User: The target is ribonuclease VapC: MTTPVHLDTSFLVRSVCPENVEAASLLEWLEQGRPVMISAMVWAEFLCGPLTDGQRTLAMQVVGEPVAVGGREAELAARLYNTSGRRRGSLADCLIAAAAIEGGAPLATADNSFARFADAGLLLA
The starting nanobody, numbered sequentially like the target, is: QVQLVETGGGLVQAGGSLRLSCAASGNTSNFIAMGWFRQAPGKQRELVAAIWIVGMEIYADSVKGRFTISRDNTKGSVYLQMNSLKPEDTAVYYCAAIERGPGRVVKSYWGRGTQVTVSS
All structures and binding outcomes here are predicted, not measured.

For the first trial, estimate whether p.Ile58Leu + p.Arg104Asn in the binder improves, impairs or maintains binding.

Model: It likely improves binding, and becomes the working design. Binder Leu58 in CDR2 keeps isoleucine's contacts with target Ala23 and Ala24 and adds Pro18 and Leu27. In CDR3, Asn104 gives up arginine's packing against target Met37 and its hydrogen bond to the Glu65 backbone. Fuller hydrophobic packing may outweigh these losses, but neither mutation is tested alone.

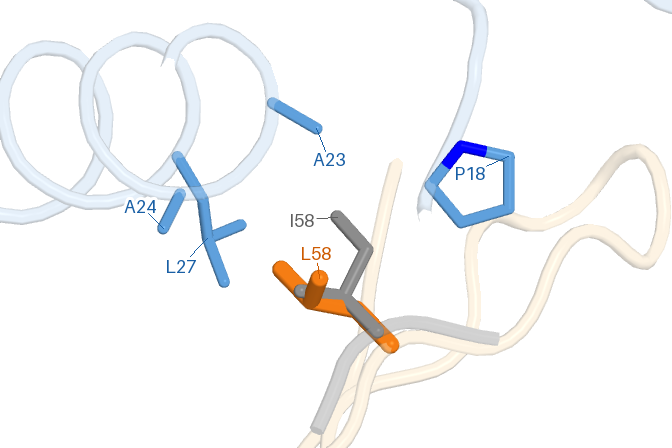
Binder p.Ile58Leu, with the old side chain gray and the new orange, beside target Pro18, Ala23, Ala24 and Leu27 in blue. These views use one predicted model apiece and draw its polar contacts as dashes; the description keeps to bonds found in a majority of the models.

User: Will p.Met56Trp + p.Arg100Trp let the binder engage the target more strongly?

Model: No, far less strongly in the prediction, which finds no reliable binding arrangement. Binder Met56 normally nestles against target Val16, Pro18 and Leu58, while Arg100 hydrogen-bonds to the target backbone at Gln61 and Val62. Either tryptophan may be too bulky.

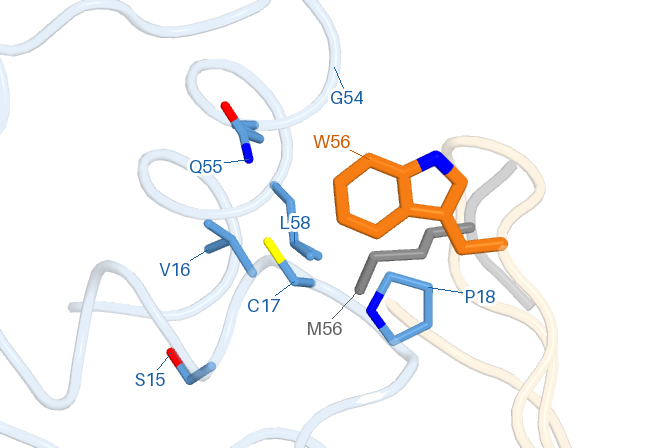
Binder p.Met56Trp beside target Val16, Pro18 and Leu58.

User: Is binding gained or reduced with p.Ile98Val?

Model: Neither; predicted binding is about unchanged, so Ile98 stays. Isoleucine touches target Leu27, Leu30 and Glu31. The shorter valine keeps the latter two, which apparently suffices.

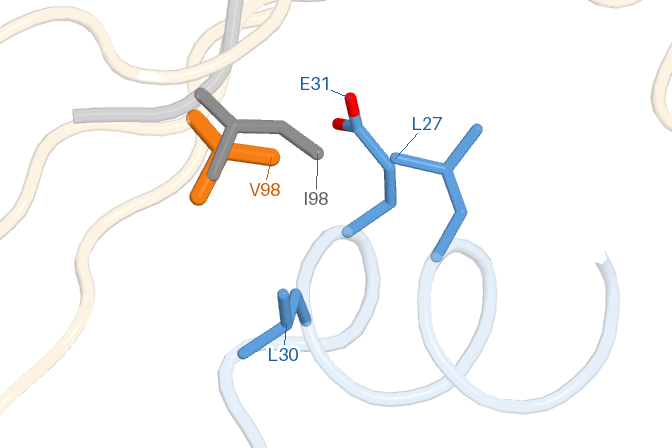
Binder p.Ile98Val with target Leu27, Leu30 and Glu31.

User: What does p.Ile98His + p.Val106Tyr do to the strength of the complex?

Model: It weakens the modelled complex. His98 loses target Leu27 and Leu30, retaining only Glu31. Tyr106 keeps valine's contact with target Leu30 and reaches Pro35 and Val62. Polar histidine may suit the leucines poorly, though this trial cannot separate the mutations.

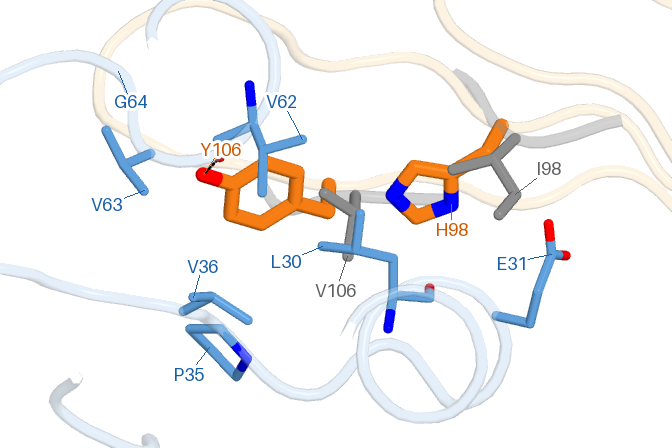
Binder p.Ile98His + p.Val106Tyr near target Leu30, Glu31, Pro35 and Val62.

User: True or false: compared with the working design, p.Ile98Arg + p.Arg100Met changes binding very little.

Model: False; predicted binding deteriorates sharply. The binder cannot be placed with confidence, so its new contacts are unknown. Arg98 would bring charge to the target's leucines, and the Met100 side chain cannot donate arginine's hydrogen bonds. Either could matter.

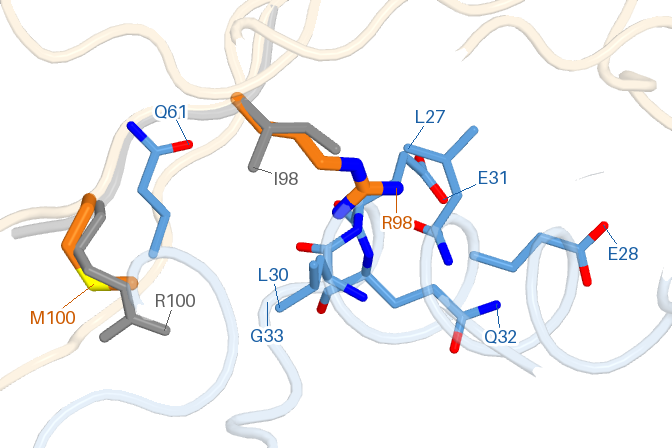
Binder p.Ile98Arg + p.Arg100Met, overlaid on the working design's pose, near target Leu27, Leu30, Glu31 and Gln61.

User: What consequence does p.Leu58Gly have for binding?

Model: Binding is predicted to become much weaker, with no dependable pose. Glycine removes the side chain covering target Pro18, Ala23, Ala24 and Leu27, and may loosen the backbone. This suggests that binder Leu58 is a hydrophobic anchor.

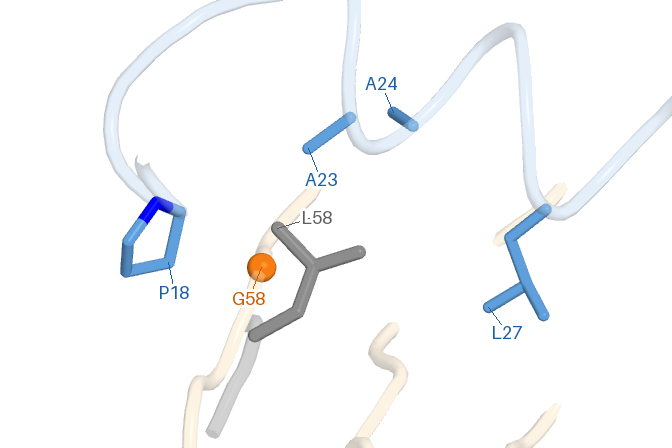
Binder p.Leu58Gly facing target Pro18, Ala23, Ala24 and Leu27.

User: Does p.Val106Tyr alone improve, impair or maintain binding?

Model: It likely maintains binding, and is not kept. Tyrosine retains target Leu30, trades Gly33 for Arg34 and Pro35, and hydrogen-bonds to the Val62 backbone. Binder Arg100 loses its own bond there, so the changes may cancel. This points to His98 as the liability in the earlier pair.

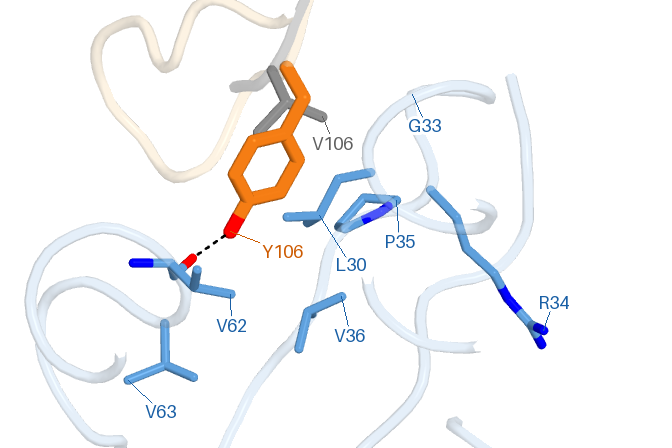
Binder p.Val106Tyr among target Leu30, Arg34, Pro35 and Val62.

User: Will p.Glu57Gln make the binder hold on more strongly?

Model: No, about as strongly by prediction, so Glu57 stays. Both side chains only graze target Pro18, and the charge seems unimportant here.

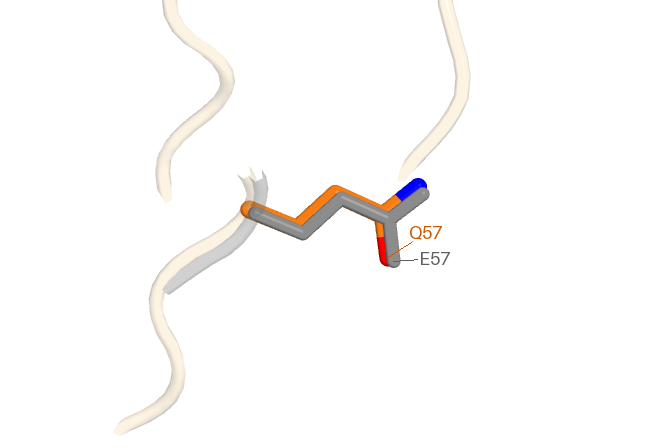
Binder p.Glu57Gln, with no target residue close enough to draw.

User: Is binding gained or reduced with p.Met56Arg + p.Arg100Gly?

Model: Predicted binding is greatly reduced, and no trustworthy pose emerges. Arg56 would put a charge against nonpolar target Val16, Pro18 and Leu58, while Gly100 has no side chain to reach target Gln61 and Val62. Their separate effects are unknown.

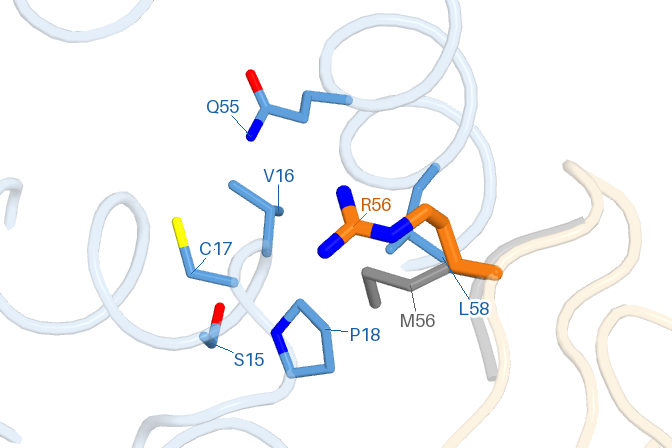
Binder p.Met56Arg, overlaid on the working design's pose, near target Val16, Pro18 and Leu58.

User: What does p.Arg100Leu + p.Ser108Gly do to the complex?

Model: It weakens the predicted complex severely, leaving its geometry uncertain. Arg100 and Ser108 both hydrogen-bond to the target backbone, the serine at Glu31. Losing both polar side chains may be too costly.

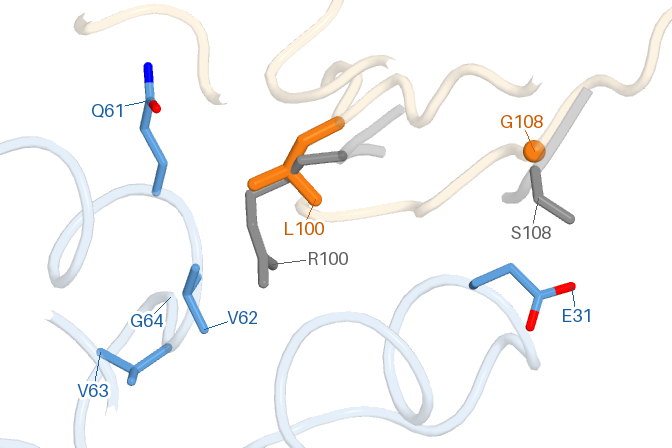
Binder p.Arg100Leu + p.Ser108Gly, overlaid on the working design's pose, near target Glu31, Gln61 and Val62.

User: True or false: p.Leu58Tyr changes binding very little.

Model: False; computed binding deteriorates. Tyrosine keeps target Ala24 and Leu27 but loses Pro18 and Ala23. Its long, flat side chain probably fits this patch less well than leucine's branched tip.

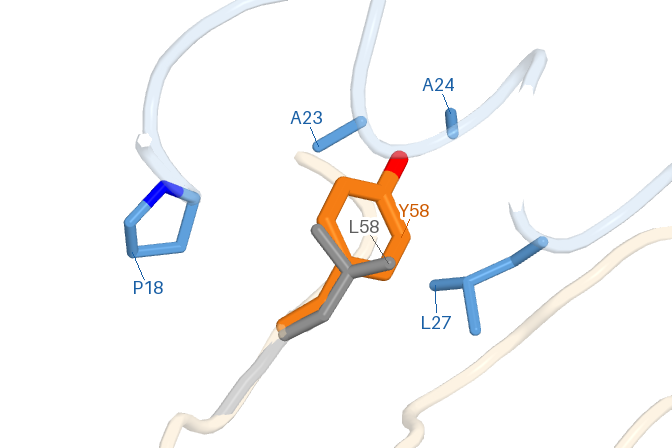
Binder p.Leu58Tyr beside target Pro18, Ala23, Ala24 and Leu27.

User: What consequence does p.Val106Thr have?

Model: Predicted binding becomes stronger, and Thr106 joins the working design. Threonine resembles valine in shape and still rests against target Leu30, though no longer Gly33. It adds a hydrogen bond to the Leu30 backbone, so its hydroxyl plausibly explains the gain. Binder Asn104 and Trp110 also gain hydrogen bonds, to the target's Glu65 backbone and Glu31 respectively.

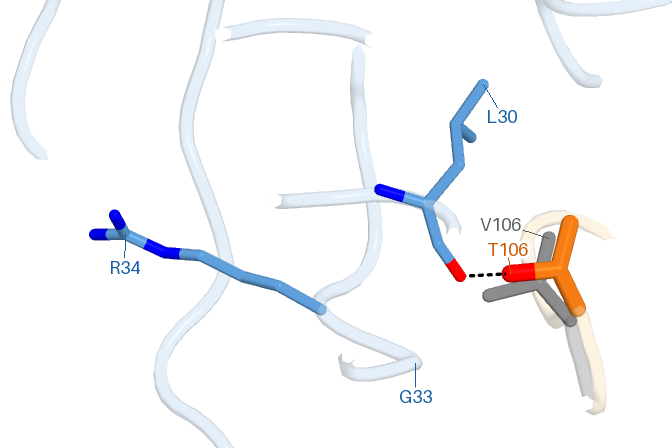
Binder p.Val106Thr with target Leu30, Gly33 and Arg34.

User: Estimate whether p.Trp52Tyr improves, impairs or maintains binding.

Model: It likely improves binding, and is carried forward. Tyrosine keeps tryptophan's contacts with target Leu27, Leu30 and Leu58 but loses Val62, and binder Trp110 loses its new hydrogen bond. The contacts do not explain this gain.

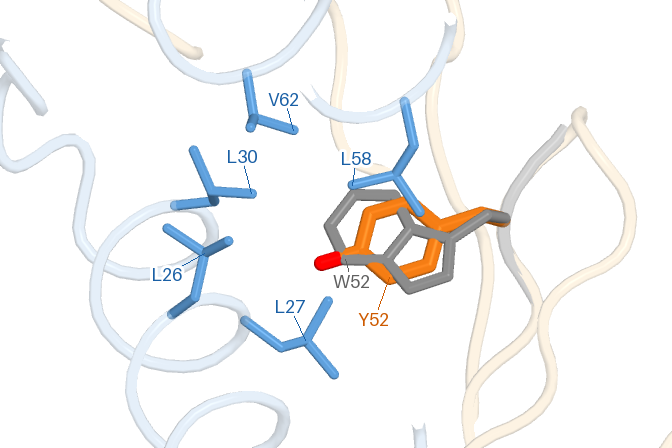
Binder p.Trp52Tyr among target Leu27, Leu30, Leu58 and Val62.

User: Will p.Ile98His + p.Asn104Tyr let the binder engage more strongly?

Model: No, it is expected to engage far less strongly. Tyr104 preserves asparagine's contact with target Met37 and its bond to the Glu65 backbone. His98 again loses target Leu27 and Leu30, making it the likelier cause, although Tyr104 may contribute.

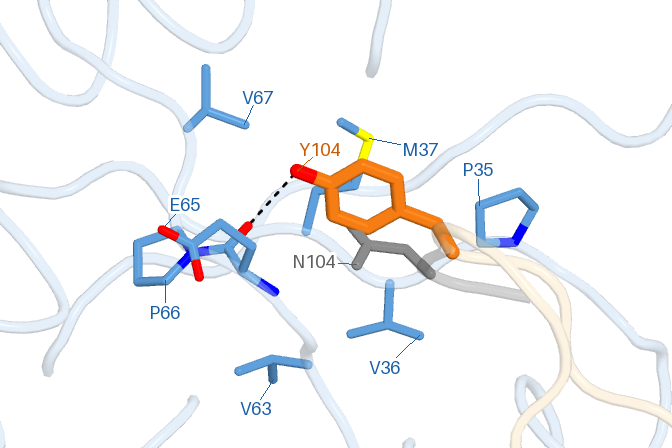
Binder p.Asn104Tyr near target Pro35, Met37 and Glu65.

User: Is binding gained or reduced with p.Ile53Ala + p.Arg100Leu + p.Val105Leu?

Model: Gained, by prediction, and all three enter the working design. Leu105 settles against target Pro35, which valine only brushes. Leu100 replaces arginine's backbone hydrogen bond at target Gln61 with packing, while binder Asn104 picks up a bond to that backbone. Binder position 53 makes no consistent contact either way. No single mutation can take the credit, but Arg100 is evidently replaceable in this setting.

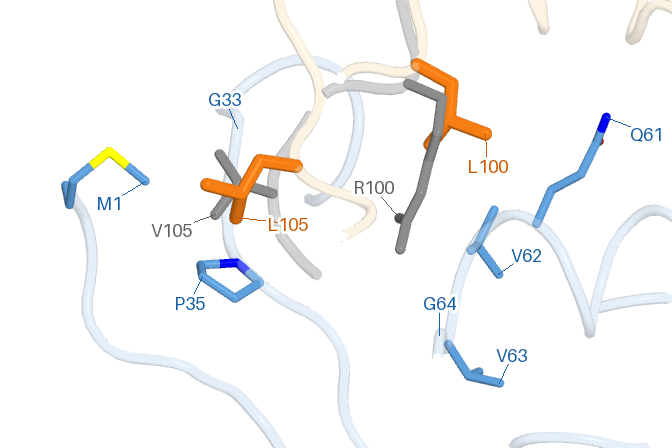
Binder p.Arg100Leu + p.Val105Leu near target Gly33, Pro35 and Gln61.

User: What does p.Leu100Lys + p.Leu105Tyr + p.Ser108Thr do to the strength of the complex?

Model: Nothing notable is predicted, so the working design stands. Lys100 still meets target Gln61, Tyr105 still covers target Pro35, and Thr108 keeps the bond to the target's Glu31 backbone. Gains and losses elsewhere may balance.

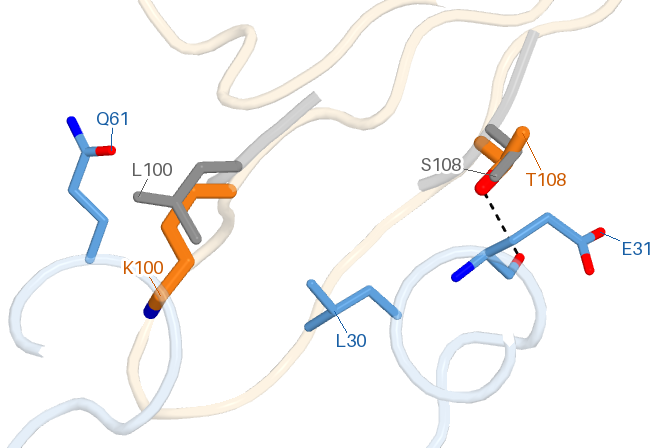
Binder p.Leu100Lys + p.Ser108Thr with target Leu30, Glu31 and Gln61.

User: Which design is best overall?

Model: The one carrying p.Trp52Tyr + p.Ile53Ala + p.Ile58Leu + p.Arg100Leu + p.Arg104Asn + p.Val105Leu + p.Val106Thr. Its interface is confidently modelled, and its predicted binding is far better than the starting nanobody's.

Its sequence is: QVQLVETGGGLVQAGGSLRLSCAASGNTSNFIAMGWFRQAPGKQRELVAAIYAVGMELYADSVKGRFTISRDNTKGSVYLQMNSLKPEDTAVYYCAAIELGPGNLTKSYWGRGTQVTVSS

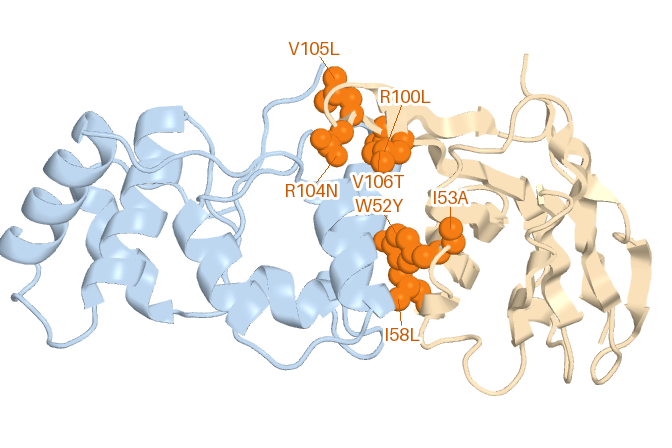
The final complex, with the target pale blue, the binder pale orange and side chains that differ from the start as orange spheres.

User: What does this target want from a binder?

Model: The predictions favor well-fitted hydrophobic side chains over target Pro18, Leu27, Leu30 and Leu58. On the binder, that means tyrosine at 52, leucine at 58, isoleucine or valine at 98, and probably methionine at 56, which is never changed alone.

Around that core, they favor small hydroxyl side chains that bond to the target backbone: binder Thr106 to target Leu30, and serine or threonine at 108 to target Glu31. Binder Asn104 adds a backbone bond at target Gln61. Binder positions 100 and 105 appear more tolerant, accepting different side chains against target Gln61 and Pro35.

They disfavor glycine or tyrosine at binder position 58. With less certainty, since the evidence comes from combined mutations, they also argue against histidine or arginine at 98, tryptophan or arginine at 56, and glycine at 108.